Engineer: A tryptophan sits on a helix at this site on a bacterial heme NO-binding domain-containing protein, and the binder is a nanobody.

Target: MKGIVFNLMEEAVSAEFGEETWDRLLDEAGLDGAYTSLGSYDDAEVVRLVEVASRILGIAPQDVLRWFGQRAMPLLVARYPQFFAPHASTRAFLLTLNSLIHPEVRKLYPGATPPVFDFDTSDSDTLVIGYNSARRLCALAEGFMQGAAAHYGQAARLTQPRCMHDGADKCVFHVQFTA

Starting binder: QVQLVESGGGLVQAGGSLRLSCAVSGRVSSLNSMGWFRQAPGKEREFVAGIERIGGKTYVADSAKGRFTISRDNAKNSVYLQMDSLKPEDTALYYCAAAEYIPPESFDRPNRYLYWGQGTQVTVSS

The predicted pose of the binder on its target:
């Protein structure tokens, strides 16, 4: 996991709950918090932070991940407006993830391993999105999609007919965007 | 399937109080943004107050500041609107609404809310 993910998490948690909450998450997770954006860190450190946050806030780990994705997206827009500005809609943005956005992320953050999404565009109203990653972070991906929709002035109606956390081989989202 | 059911409306005299409730069912854990809107006959739907599930930040329209308080009980999956110092101009149909995420600058925008209740009538007599 690249250090920018931890930097975004620190910023989102500090803005919502204060810096003392971030320090407590680090202490209880047994982490020193010395994250640099270009550094590479064990994925288990994200999992530990999410588990501690789940306990402290009294919400499920998947809800923590979804919340983080939602809040991280405006921070990414502020840092990298060039990734978002060319698109007129959330659907258009998401369809460029594999071919444009993720290649640029790998250039900016050497060693980054962003997920590869599957898209079914056969229905103009419903975008079908497959998520398959060893990290098993589909709730985070959901949160990012909702945050992206908010950026483009849309709402995202998501359903998840298949989920890796329920024993499926991948997560599948059905997404409708409204203006 | 998310469903929202409002209750607590009724007839009250000016200067009185009411507490509206919105019970949420279905996949409630994914709903971070909740709000109250109102609509008087022949008028546009108007934002009253909103609340975030995680963090508990609240938003209150200028017309309701100091009189109305929004709160949330996550254990009961319920949102409340405490309305004090009611005026005849508060007479309206009050709607509960929700979405998975609404950014702070858009909390007053009805088109950002995906799920809506049927509404509860509040009538304030002079």

How do they meet?

Analyst: All structures here are computer models, and every binding outcome is a prediction drawn from them. With the nanobody numbered sequentially, its CDR2 places Ile54 against target Trp67 and Ile59, and pairs Arg53 with target Asp63. In CDR3, Tyr101 lies across target Gln70, Arg71, Gln146, Gly147 and Ala150. Each round makes substitutions in the parent, the best binder so far.

Engineer: What do S29L and N32S do in CDR1?

Analyst: They rank worse, so the parent stays. Leu29 rests against target Asp63, which serine only grazed, while Ser32 loses asparagine's faint contact with target Arg71. A greasy side chain beside a carboxylate may be a poor match, but either substitution could be responsible.

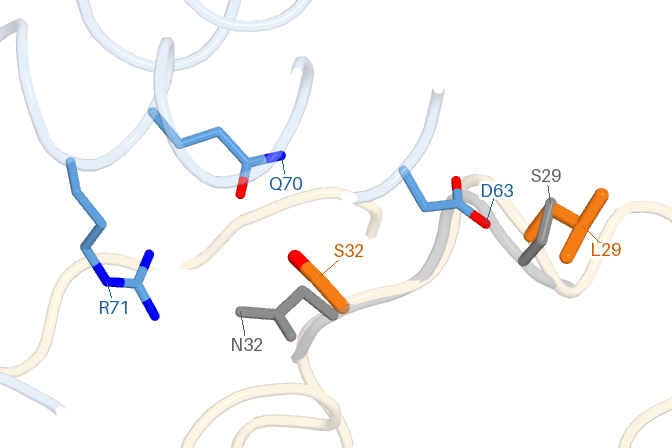
S29L and N32S near target Asp63, Gln70 and Arg71, with old side chains gray, new ones orange and target residues blue. Dashes in these pictures mark polar contacts in a single prediction; some don't hold up in repeat predictions, and the text doesn't count them.

Engineer: And N32D with E52T in CDR2?

Analyst: This pair is predicted to boost binding and becomes the parent. Asp32 forms a salt bridge with target Arg71, taking over from binder Glu52, which also sat near target Glu16. Neutral Thr52 only brushes Arg71. The pair plausibly preserves the attraction while removing a repulsion.

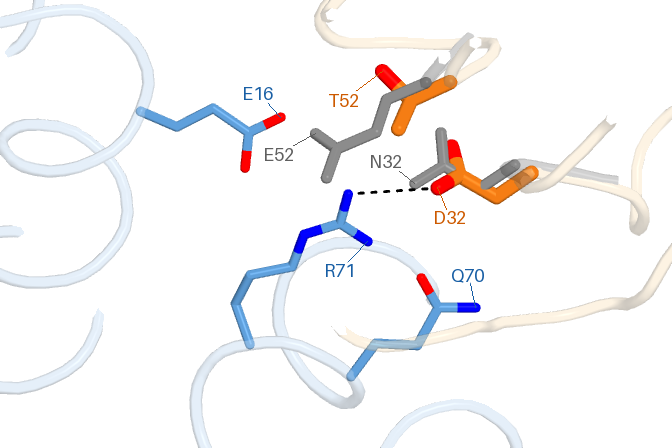
N32D and E52T with target Glu16, Gln70 and Arg71.

Engineer: What about N111D in CDR3?

Analyst: It ranks about the same and is not kept. Neither side chain holds a steady contact with the target. Binder Arg27 loses its links to target Glu142 and Leu158, at no evident cost.

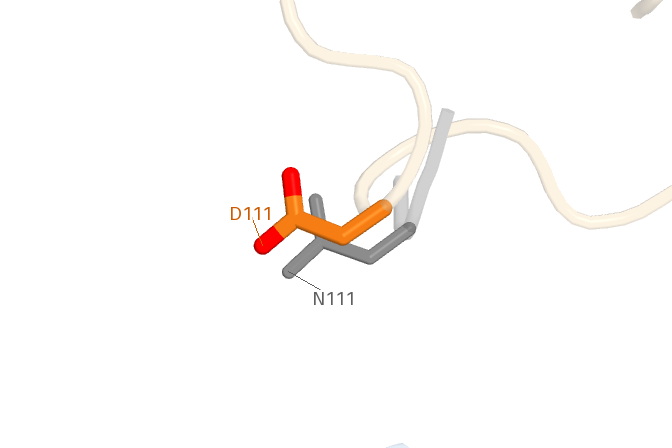
N111D, with no target residue near enough to draw.

Engineer: And N111A?

Analyst: It is predicted to be harmless, with no gain, so Asn111 stays. Alanine merely grazes target Ala179, suggesting a peripheral position.

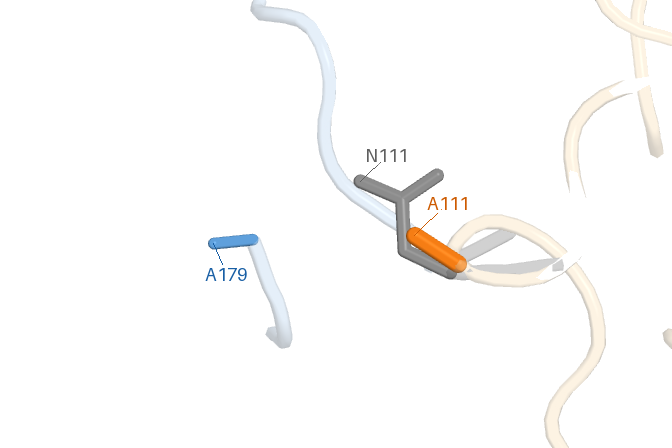
N111A with target Ala179.

Engineer: How does T52V fare alongside P103L, R112L and Y113F in CDR3?

Analyst: The combination ranks better, and all four carry forward. Leu103 lies on target Ala150 as proline did, and Leu112 extends arginine's contact with target Gly153 to Gln154. Val52 skims target Glu16 and Arg71, while binder position 113 still has no steady partner. Elsewhere, binder Ile54 gains target Phe17, and binder Leu114 loses a backbone hydrogen bond to target Arg157. Improved nonpolar packing may explain the gain, though no substitution is isolated.

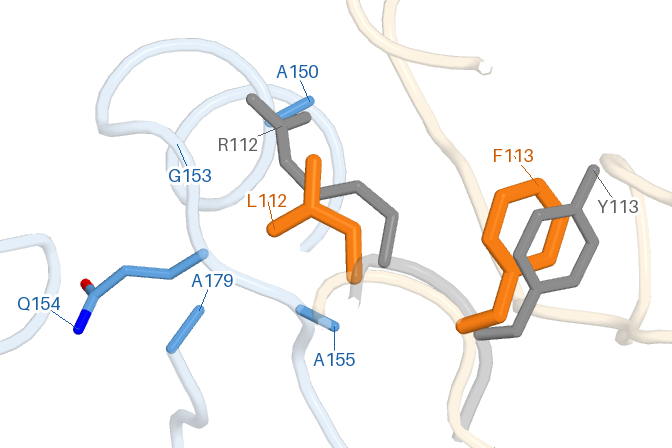
R112L and Y113F with target Ala150, Gly153 and Gln154.

Engineer: What happens with R53K and N111Y?

Analyst: They are predicted to diminish binding and are dropped. Tyr111 settles against target Ala179, which asparagine only skimmed, but Lys53 loses the salt bridge to target Asp63. Lysine keeps the charge, yet probably lacks the reach and hydrogen-bonding geometry of arginine.

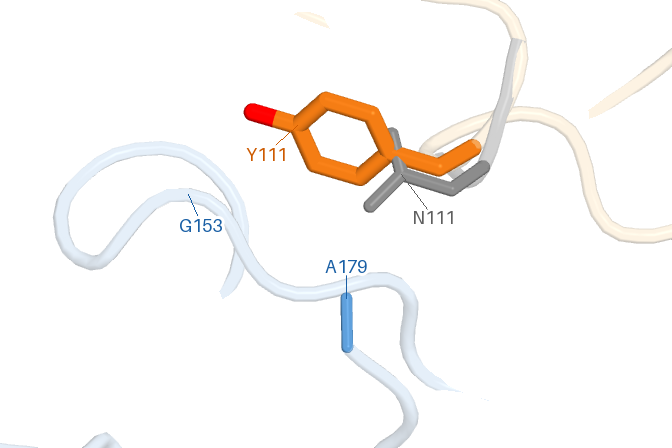
N111Y with target Gly153 and Ala179.

Engineer: And E100R with L103K, both in CDR3?

Analyst: That design ranks far worse, and the parent stands. Arg100 keeps glutamate's contact with target Gln146 and trades a backbone hydrogen bond to target Gln70 for a salt bridge to Glu142 and a hydrogen bond to the Leu158 backbone. Lys103 still lies on target Ala150. These contacts don't explain the drop, though stripping water from the new charges could be costly.

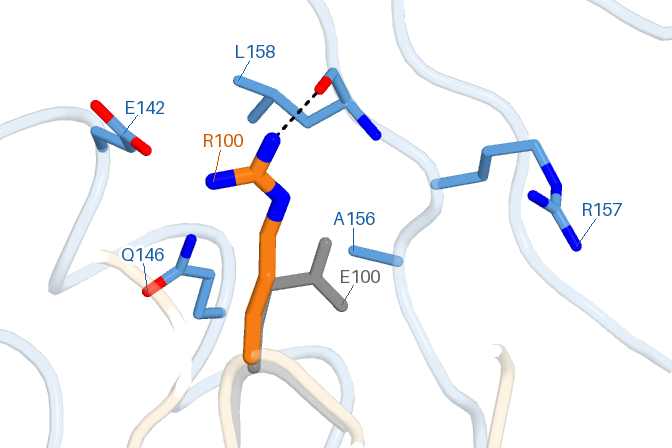
E100R with target Glu142, Gln146 and Leu158.

Engineer: What about D32T and L103R?

Analyst: Together they are predicted to be harmful, so neither stays. Thr32 gives up the salt bridge to target Arg71, and binder Tyr101 loses its packing there too. Binder Arg103 and Arg109 gain hydrogen bonds to the target backbone at Ala150 and Gly153, respectively, which apparently don't compensate.

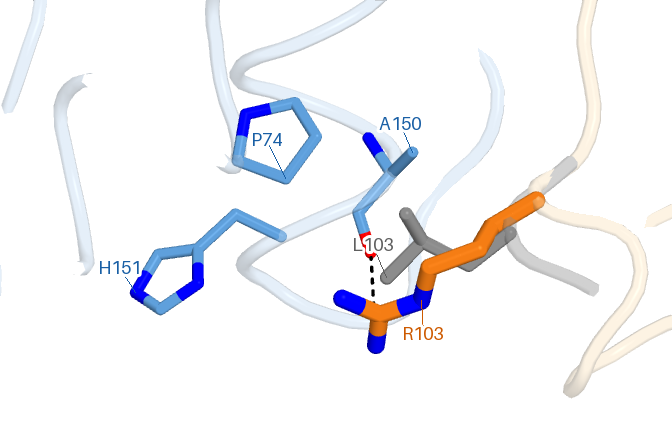
L103R with target Pro74, Ala150 and His151.

Engineer: How about S29N, K57Y, R109Q and L112Y, spread over all three loops?

Analyst: This round ranks worse and is set aside. Binder positions 29 and 57 remain in only glancing contact, and Gln109 loses a faint touch on target Gly153. Tyr112 keeps target Gly153 but loses Gln154. Its ring may fit that loop less well, but the contacts identify no clear cause.

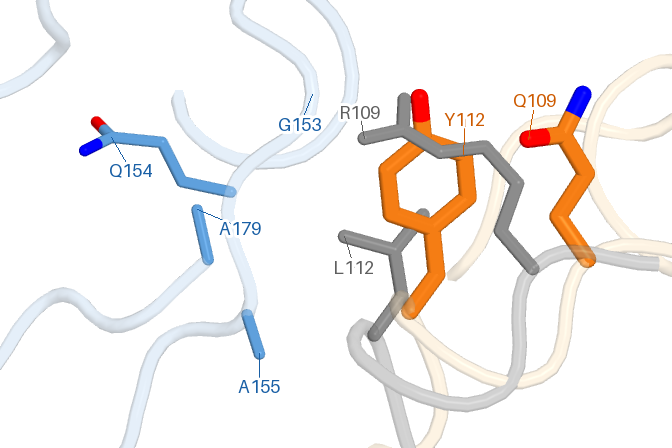
L112Y and R109Q with target Gly153, Gln154 and Ala155.

Engineer: What does E100L do alone?

Analyst: It is predicted to be helpful and joins the parent. Leu100 gives up the backbone hydrogen bond to target Gln70, keeps Gln146, and reaches Ala156 and Arg157 on the target's strand. This patch seems to suit a nonpolar side chain, which can pack without burying a charge.

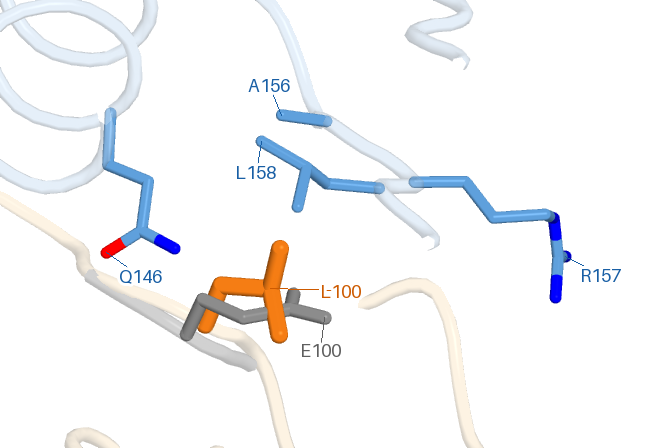
E100L with target Gln146, Ala156, Arg157 and Leu158.

Engineer: And D32N, I102V, L103P and L112R?

Analyst: They are predicted to diminish binding sharply and are discarded. Asn32 loses the salt bridge to target Arg71, Pro103 lacks leucine's contact with target Pro74, and Arg112 lets go of target Gln154. Binder Leu100 also loses its strand contacts. CDR3 position 102 has no steady partner either way. Several losses probably add up.

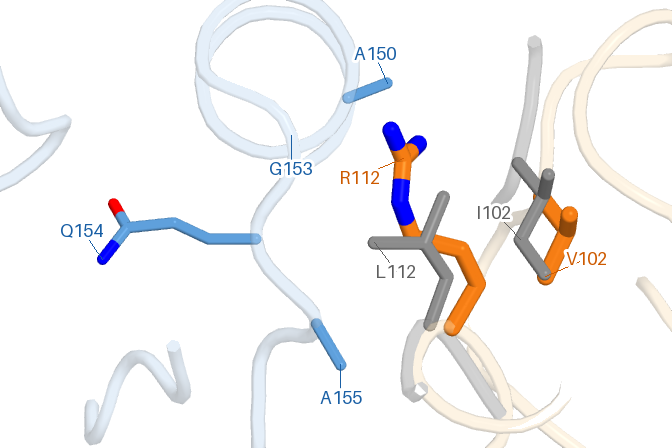
L112R and I102V with target Ala150, Gly153 and Gln154.

Engineer: What about M34L in CDR1 with L114A in CDR3?

Analyst: The pair ranks better and becomes the parent. Binder position 34 has no lasting target contact before or after. Ala114 exchanges leucine's packing on target Ala155, Ala156 and Arg157 for a backbone hydrogen bond to Arg157. Binder Arg27 gains a salt bridge to target Glu142 and a hydrogen bond to Gln160, although it nears the target's like-charged Arg66. A smaller side chain may let the backbone approach the strand, but M34L could also contribute.

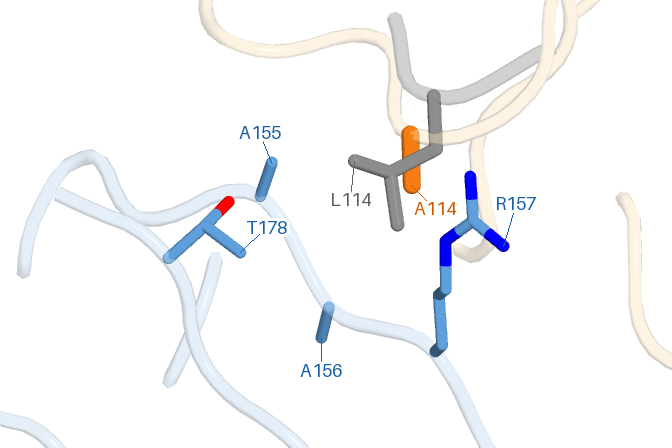
L114A with target Ala155, Ala156 and Arg157.

Engineer: How do D32N and L100E fare?

Analyst: They rank far worse, leaving the parent in place. Asn32 hydrogen-bonds to target Gln70 instead of pairing with Arg71. Glu100 regains its backbone bond to target Gln70 but loses Ala156 and Leu158, and binder Tyr101 comes off target Gln146. The new hydrogen bonds seem a poor exchange for charge pairing and packing.

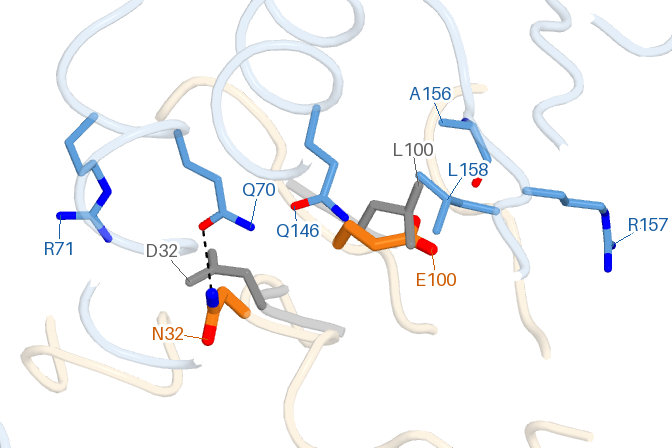
L100E and D32N with target Gln70, Arg71, Gln146 and Ala156.

Engineer: And L112M?

Analyst: Predicted binding is essentially unchanged, so leucine stays. Methionine, also nonpolar, covers the same target residues, Gly153 and Gln154. Binder Asp32 loses its packing against target Gln70 without apparent penalty.

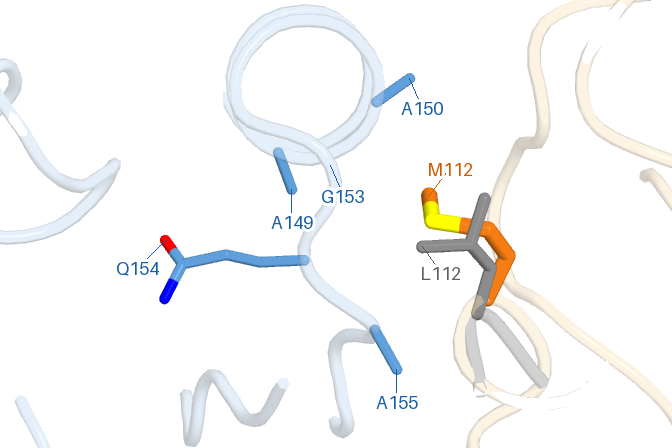
L112M with target Gly153 and Gln154.

Engineer: What about S30T in CDR1 with L112Q?

Analyst: They rank about level with the parent and are not adopted. Thr30, like serine, only grazes target Arg66 and Glu142. Gln112 loses target Gln154 but stays against Gly153 and hydrogen-bonds to its backbone, perhaps offsetting that loss and others in CDR1 and CDR2.

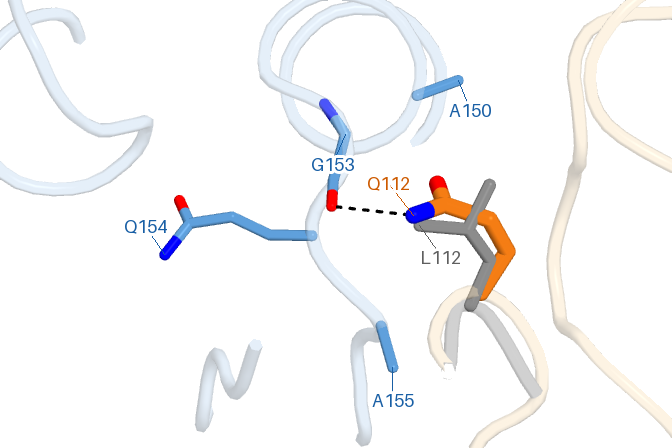
L112Q with target Gly153 and Gln154.

Engineer: Which design ranks best overall?

Analyst: The one carrying N32D, M34L, E52V, E100L, P103L, R112L, Y113F and L114A. It ranks far better than the start, and its interface is predicted with confidence.

Final binder: QVQLVESGGGLVQAGGSLRLSCAVSGRVSSLDSLGWFRQAPGKEREFVAGIVRIGGKTYVADSAKGRFTISRDNAKNSVYLQMDSLKPEDTALYYCAAALYILPESFDRPNLFAYWGQGTQVTVSS

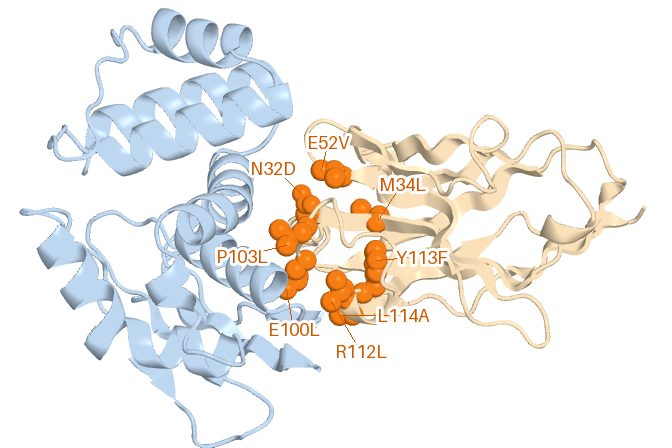
The final complex, with the target pale blue, the binder pale orange and side chains that differ from the start as orange spheres.

Engineer: So what does this target want from a binder?

Analyst: Along the helix bearing target Trp67, the predictions favor matched charges: binder Asp32 for target Arg71, and binder Arg53 for target Asp63. Binder Ile54 and Tyr101 supply aliphatic and aromatic packing, though neither is varied.

In CDR3, they favor Leu100 against target Gln146 and the nearby strand, the only gain traced to a single substitution. Evidence from combinations supports Leu103 against target Pro74 and Ala150, and a small residue at binder position 114, whose backbone bonds to target Arg157. Binder position 112 accepts leucine, methionine or glutamine.

The predictions argue against an acid near target Glu16, charges at binder positions 100 and 103, and giving up either salt bridge on that helix. Extra polar contacts alone do not ensure a better rank.